Student: A phenylalanine flanked by aspartates and glycines stands out in a loop of our target, the major tail protein. The binder is a helical minibinder of 64 residues.

Target: MACDLTGGRAKPCKDAVGGIRKVHFADFGDLGDMPLGTNDEITDMDGTFTYHTYDVKGNSSLETNINSSIENGTTFFEQVVNITLHKLSKEDNKELKLMAFGRPHVLVETFDGNVLLVGREHGAEITGGTMVTGTAMGDLQGYTLTLTANETTMPNFVNGATAADPFAGMTSATATESTQRTL

Starting binder: SEELELMKAMFERMIAKVKRYLKKSKSPEKRKELERMLREFQKDYKETLELLKKAEEAEKAANN

The two are predicted to dock like this:
Amino acid sequence: MACDLTGGRAKPCKDAVGGIRKVHFADFGDLGDMPLGTNDEITDMDGTFTYHTYDVKGNSSLETNINSSIENGTTFFEQVVNITLHKLSKEDNKELKLMAFGRPHVLVETFDGNVLLVGREHGAEITGGTMVTGTAMGDLQGYTLTLTANETTMPNFVNGATAADPFAGMTSATATESTQRTL
Amino acid sequence: SEELELMKAMFERMIAKVKRYLKKSKSPEKRKELERMLREFQKDYKETLELLKKAEEAEKAANN
């Protein structure tokens, strides 16, 4: 939305959302089919899944780099989530590591009550933060985490999200909040 | 070592998921990204297996 000042020419554009309060993670593919509305909002999800919720510090952000290639005739959206986490328990740190390496779908909850989906089709990859500087089993101790998704749209608004349930409007979904991953 | 086993199982599941999506996808752009994802999951899977092997060897040495 923010970069829709169209003049007919492809050009780099950046959009950012500040004021993130929570993020929710779901395993890649678990959300199921996600039909879009006329404004690319998510109108439903038909998956049966668990998701994991983390409170984040206020300097967390979602930025989208909008790239158009006239040579390739394509437009792609690099969706970048910068998360500053509170210190986690040993168990929570383990769960987040498993989720983060699994290329998760990331739902970003803003202070104004909106929920945006990052990585609708391909999930989000860890591209920075304290976790990337270690081994694959590196320690995640309340530091920063950068996740990047390459998609064909902006991050998608999730219809009908409420403060109690980011998936409340996803009437075909069976979503369960969990504080630990099951095998 | 328990954490490494969970990572191994997770990557096995993700590799299987991506392979299924590749069989279904006809879009060149979507296939290109899925192929990149597959390569990265396979790389991480191999690293996890190496770490598991090293952990098993260290455990055996410590039990002598």

How do they meet?

Tutor: All the structures and outcomes here are computed predictions about the interface, not measurements. That phenylalanine is target Phe28, covered by binder Met14, Lys17, Tyr21 and Met37. The binder's first helix also lies across target Leu98, Phe101 and Gly102, while its second meets target Arg103 and His122. Each design alters the template, meaning the best binder so far, and replaces it only by scoring above it.

Student: What do Lys30→Arg and Arg36→Tyr do in the second helix?

Tutor: Predicted binding is much stronger. Lys30 pairs with target Glu121, whereas Arg30 pairs with target Asp33 and hydrogen-bonds to the backbone of target Gly29 and Gly32. Tyr36 rests on target His122, giving up a salt bridge to target Glu125 but removing a positive charge beside target Arg103. Either substitution could account for the gain, and both enter the template.

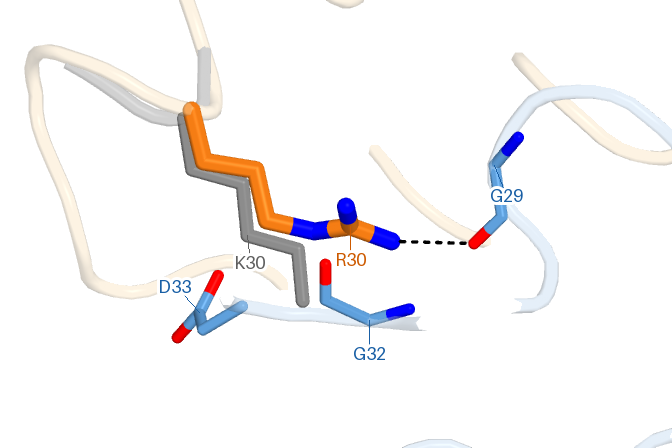
Lys30→Arg near target Gly29, Gly32 and Asp33, with the old side chain gray, the new one orange and target residues blue. These views use one predicted model apiece and draw its polar contacts as dashes; only those that persist from model to model count as bonds in the text.

Student: What about Arg30→Pro?

Tutor: It scores far below the template, with no reliable placement on the target. Proline cannot supply arginine's hydrogen bonds to the target loop or its salt bridge to target Asp33, and it may also distort the helix.

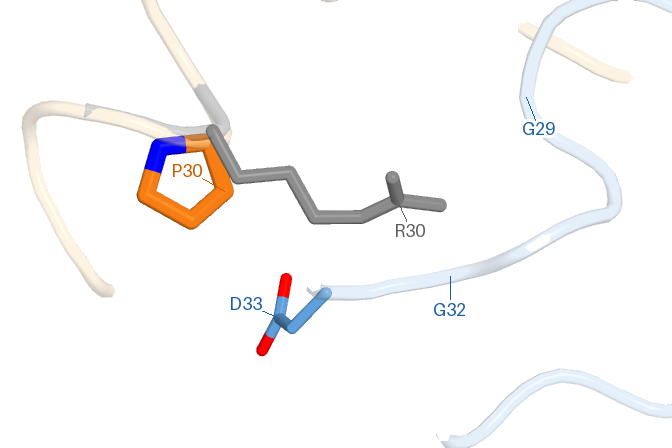
Arg30→Pro overlaid on the template's pose, with target Gly29, Gly32 and Asp33.

Student: And Val18→Tyr with Ser27→His?

Tutor: The pair is expected to hurt badly, and the binding arrangement becomes uncertain. Val18, in the first helix, touches target Phe28, while Ser27, in the binder's loop, has no lasting partner. Crowding by tyrosine is plausible, though histidine may contribute.

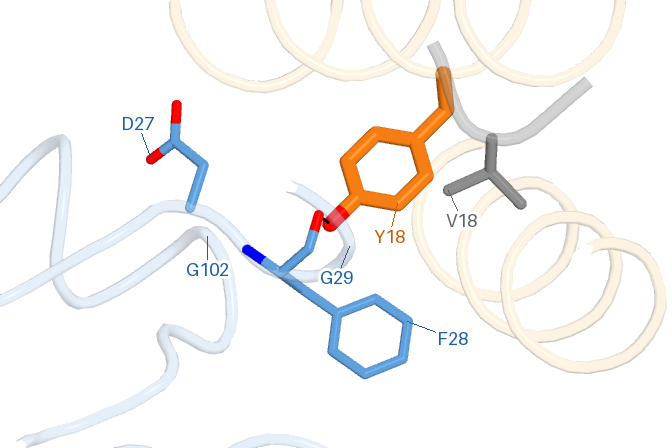
Val18→Tyr with target Asp27, Phe28, Gly29 and Gly102.

Student: How does Val18→Trp fare alone?

Tutor: It is computed to be highly unfavorable, again without a dependable pose. Both designs with a large ring here fare poorly, suggesting that the space beside target Phe28 suits something as compact as valine.

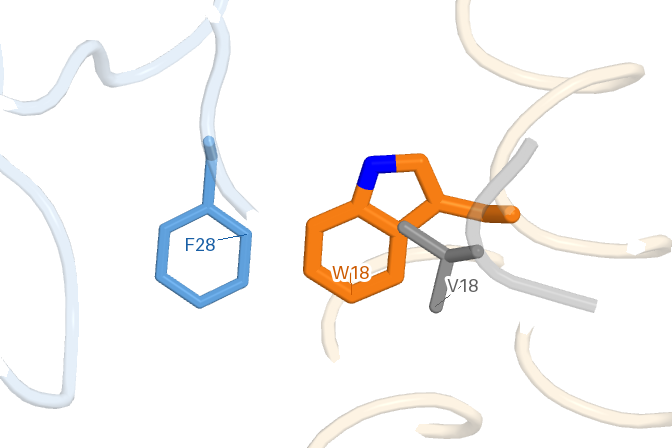
Val18→Trp beside target Phe28.

Student: What happens with Glu3→Tyr, near the start of the first helix?

Tutor: Predicted binding is much weaker. Tyrosine lies against target Lys94 and Leu98, but glutamate's salt bridge to target Lys97 disappears. Farther away, binder Val18 loses its packing with target Phe28, as do binder Glu40 and Phe41 with target Arg103. The ring may shift how the whole binder sits.

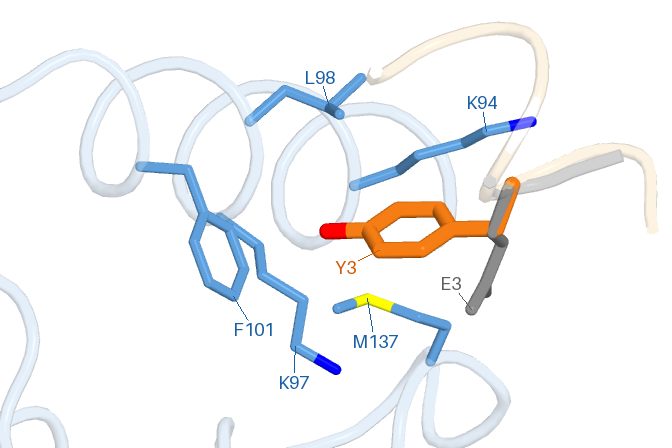
Glu3→Tyr with target Lys94, Lys97, Leu98 and Phe101.

Student: And Met37→Leu, in the second helix?

Tutor: This design falls far below the template and cannot be placed with confidence. Met37 fits among target Phe28, Arg103 and His122. Leucine is also hydrophobic, but its branched side chain may fit poorly where flexible methionine can bend aside.

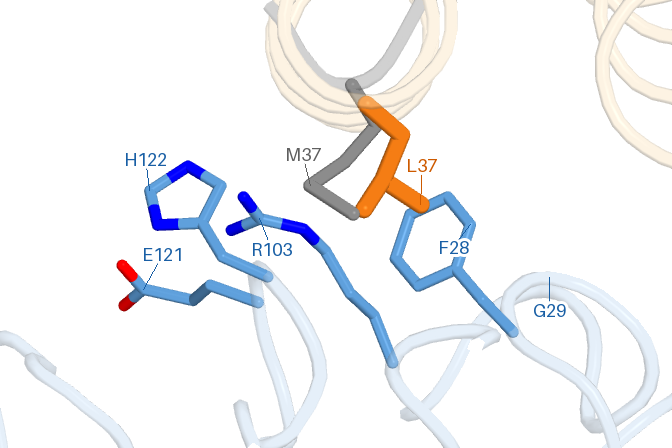
Met37→Leu overlaid on the template's pose, with target Phe28, Arg103 and His122.

Student: What does Phe41→Ser do, a turn further along?

Tutor: It is expected to hurt greatly, leaving the pose unresolved. In the template, Phe41 spans target Phe28, Gly102 and Arg103. Small, polar serine presumably cannot replace that broad packing surface.

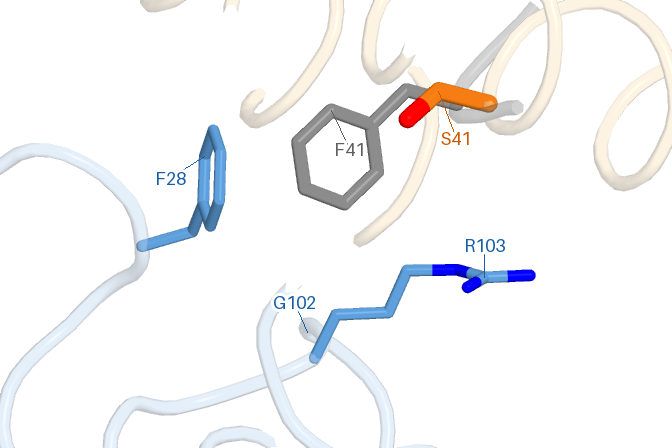
Phe41→Ser with target Phe28, Gly102 and Arg103.

Student: How about Glu33→Lys?

Tutor: Predicted binding weakens sharply. Binder Glu33 sits close to the similarly charged target Glu121, and lysine turns that into a salt bridge. However, binder Arg30 loses its hydrogen bond to target Gly32 and its packing against target Asp33, and binder Asp44 no longer pairs with target Arg103. Those losses may outweigh the local charge match.

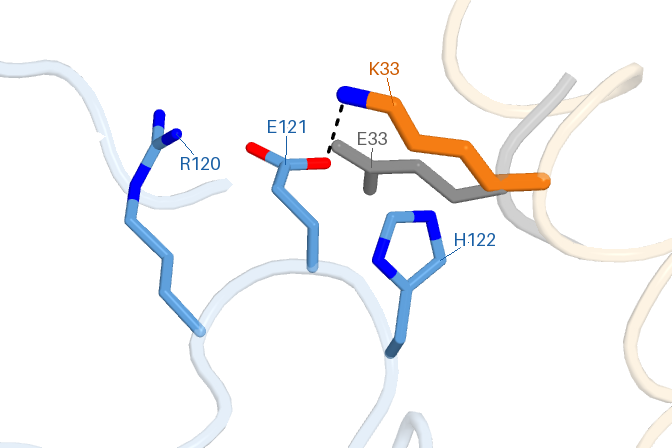
Glu33→Lys with target Arg120, Glu121 and His122.

Student: What comes of Leu6→Phe together with Glu40→Leu?

Tutor: They score far below the template, and no trustworthy complex emerges. Leu6, in the first helix, nestles against target Lys94 and Leu98, while Glu40, in the second, forms a salt bridge with target Arg103. Added bulk at one site or lost polarity at the other could be responsible.

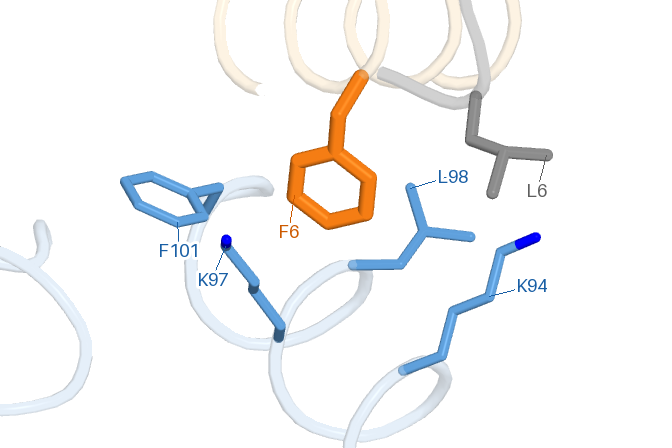
Leu6→Phe with target Lys94, Lys97, Leu98 and Phe101.

Student: And Leu6→Trp with Asp44→Tyr?

Tutor: That combination is computed to be very unfavorable, with its placement in doubt. Tryptophan may be too large for leucine's spot on the target helix, and tyrosine cannot keep aspartate's salt bridge to target Arg103. Neither ring at position 6 appears alone, so crowding remains an inference.

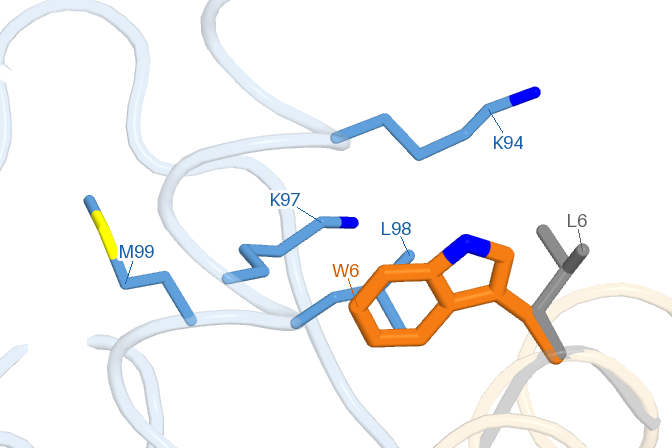
Leu6→Trp overlaid on the template's pose, with target Lys94, Lys97, Leu98 and Met99.

Student: What about Tyr21→Asn and Glu40→Asp?

Tutor: Predicted binding is far weaker, and the new contacts cannot be read reliably. In the template, Tyr21 covers target Gly29 and Asp30 and hydrogen-bonds to the latter, while Glu40 reaches target Arg103. Both replacements are shorter, so either might fall short of its partners.

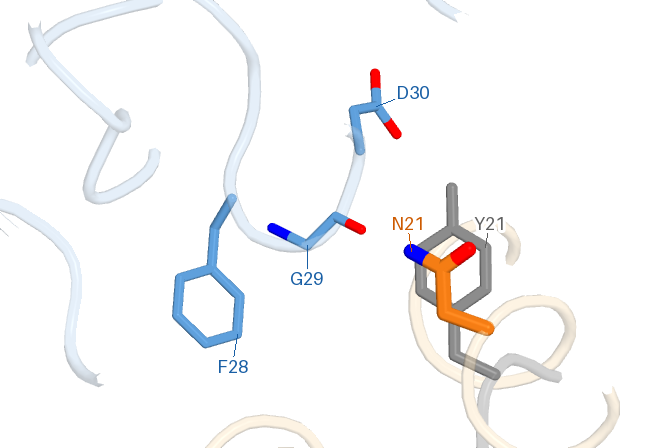
Tyr21→Asn with target Phe28, Gly29 and Asp30.

Student: How do Met7→Leu and Phe11→Val fare in the first helix?

Tutor: They are expected to hurt considerably. Leu7 keeps methionine's contact with target Phe101 and adds target Leu98. Phe11 only grazes target Phe101, Val11 has no persistent contact, and binder Glu40 loses its packing against target Arg103. These modest changes do not explain so large a drop.

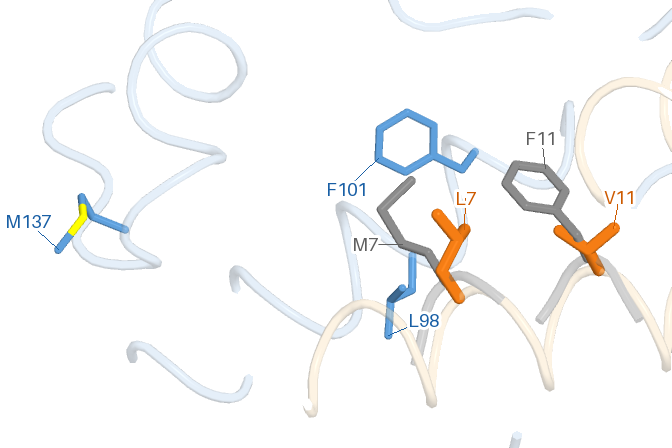
Met7→Leu and Phe11→Val with target Leu98, Phe101 and Met137.

Student: And Glu3→Met with Met14→His?

Tutor: The design scores far below the template. Met3 lies along target Lys94, Lys97 and Leu98 but cannot form glutamate's salt bridge. His14 stays against target Phe28 and hydrogen-bonds to target Asp27, which loses its pairing with binder Lys17. Hydrogen bonds from binder Tyr21 to target Asp30 and from binder Arg30 to target Gly29 also go. The added contacts apparently fail to repay these polar losses.

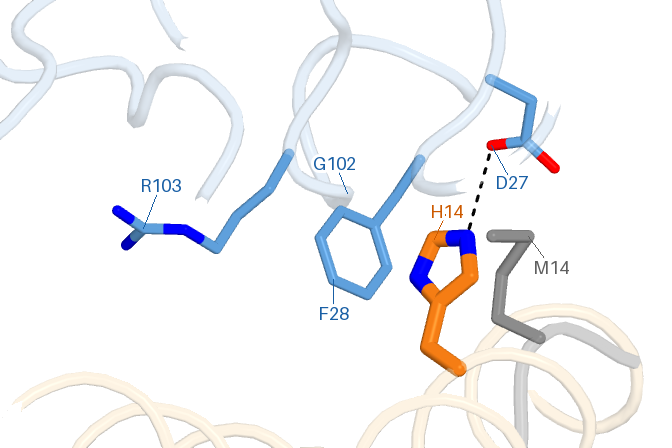
Met14→His with target Asp27, Phe28, Gly102 and Arg103.

Student: What does Met37→Gly do?

Tutor: Predicted binding is stronger, and Gly37 joins the template. Glycine gives up methionine's packing and only brushes target Phe28. Binder Tyr36 gains a hydrogen bond to target Arg103, although binder Asp44 loses its salt bridge there and binder Arg30 its packing against target Asp33. Taken with the leucine result, this suggests a tight spot where removing the side chain lets neighbors settle, despite glycine's usual cost to a helix.

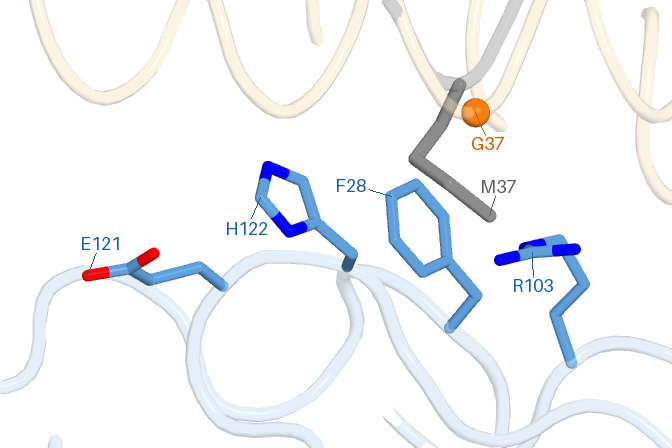
Met37→Gly with target Phe28, Arg103, Glu121 and His122.

Student: On that template, what about Glu2→Asp and Leu34→Lys?

Tutor: Together they are computed to be unfavorable. The shorter Asp2 loses the salt bridge to target Lys94. Lys34, like leucine, hardly meets target Phe28 and Gly29, but nearby binder Arg30 loses its backbone hydrogen bonds to the target loop and approaches the positive target Arg120. Either region could carry the cost.

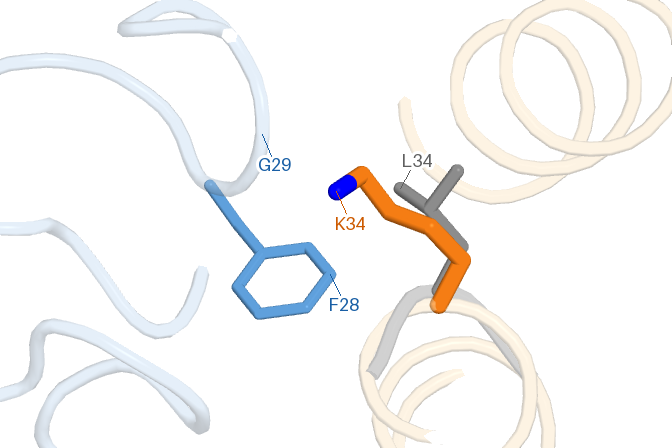
Leu34→Lys with target Phe28 and Gly29.

Student: And Glu40→Arg?

Tutor: Predicted binding is about the same, so the template keeps Glu40. Arginine still lies against target Arg103, now with like charges adjacent, and forms a salt bridge with target Glu125 instead. The gain and loss seem to cancel.

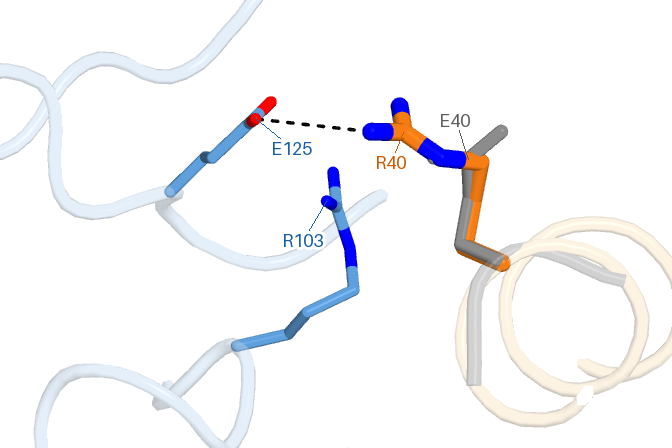
Glu40→Arg with target Arg103 and Glu125.

Student: What happens with Met14→Lys and Lys17→Asn?

Tutor: They score below the template. Lys14 pairs with target Asp27 but gives up methionine's packing against target Phe28. Asn17 hydrogen-bonds to target Asp30, where lysine bridges both aspartates. Binder Arg13 also parts from target Asp27, and binder Glu2 from target Lys94, so the new salt bridge probably replaces only part of what is lost.

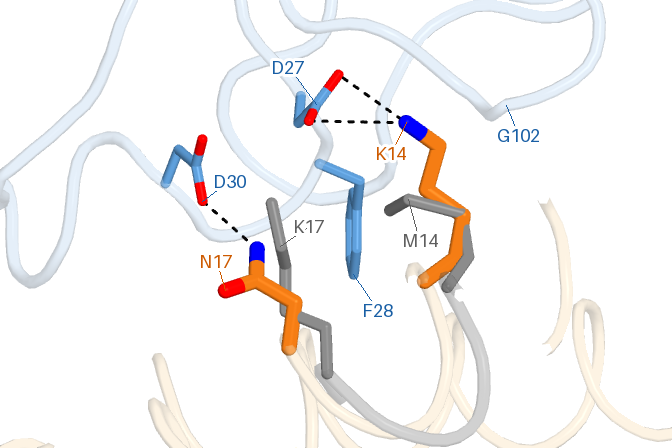
Met14→Lys and Lys17→Asn with target Asp27, Phe28, Asp30 and Gly102.

Student: How about Met14→Phe with Gly37→Asn?

Tutor: Predicted binding is much weaker. Phe14 meets target Gly102 in place of target Asp27 and Phe28. Asn37 fills the space by target Phe28 and His122, hydrogen-bonding to the histidine's backbone. Meanwhile binder Glu2, Leu6 and Met10 lose hold of target Lys94, Leu98 and Gly102, respectively. Extra bulk at either position may displace the first helix.

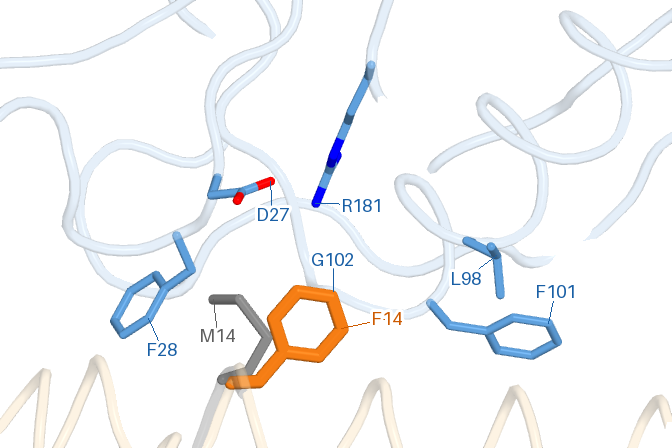
Met14→Phe with target Asp27, Phe28, Phe101 and Gly102.

Student: Which design comes out best overall?

Tutor: The one carrying Lys30→Arg, Arg36→Tyr and Met37→Gly. Its predicted binding is much stronger than the starting binder's, and its interface is modelled with confidence.

Final binder: SEELELMKAMFERMIAKVKRYLKKSKSPERRKELEYGLREFQKDYKETLELLKKAEEAEKAANN

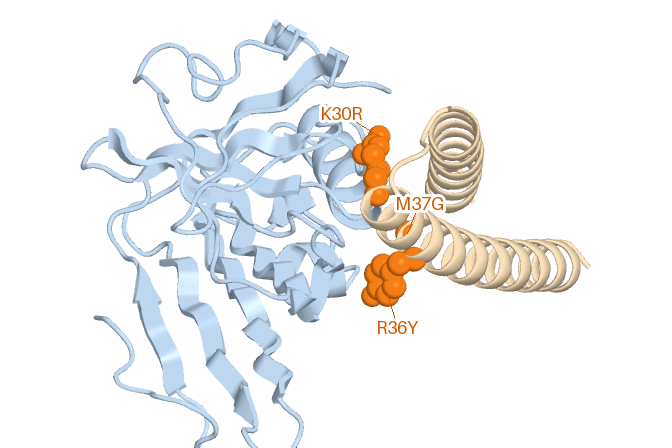
The final complex, with the target pale blue, the binder pale orange and the side chains that differ from the start as orange spheres.

Student: So what does this target want from a binder?

Tutor: The predictions favor well-fitted hydrophobic side chains around target Phe28: flexible Met14, compact Val18 and aromatic Phe41. Binder Leu6, Met7 and Met10 extend that surface over target Leu98, Phe101 and Gly102.

Around it, they favor complementary polar groups. Binder Glu2 and Glu3 face target Lys94 and Lys97, while binder Arg13, Lys17 and Tyr21 engage the aspartates beside target Phe28. On the second helix, the preferred combination has Arg30 donating hydrogen bonds to the target's loop backbone, Tyr36 meeting target His122 and Arg103, and glycine leaving room at position 37. Position 40 accepts either glutamate or arginine.

They disfavor large rings at binder position 18, tyrosine at 3, proline at 30, lysine at 33, leucine at 37 and serine at 41. Rings at 6 and replacements for Met14 also look risky, though that evidence comes only from paired substitutions. A new local contact often comes with losses elsewhere, so each substitution is best judged across the whole interface.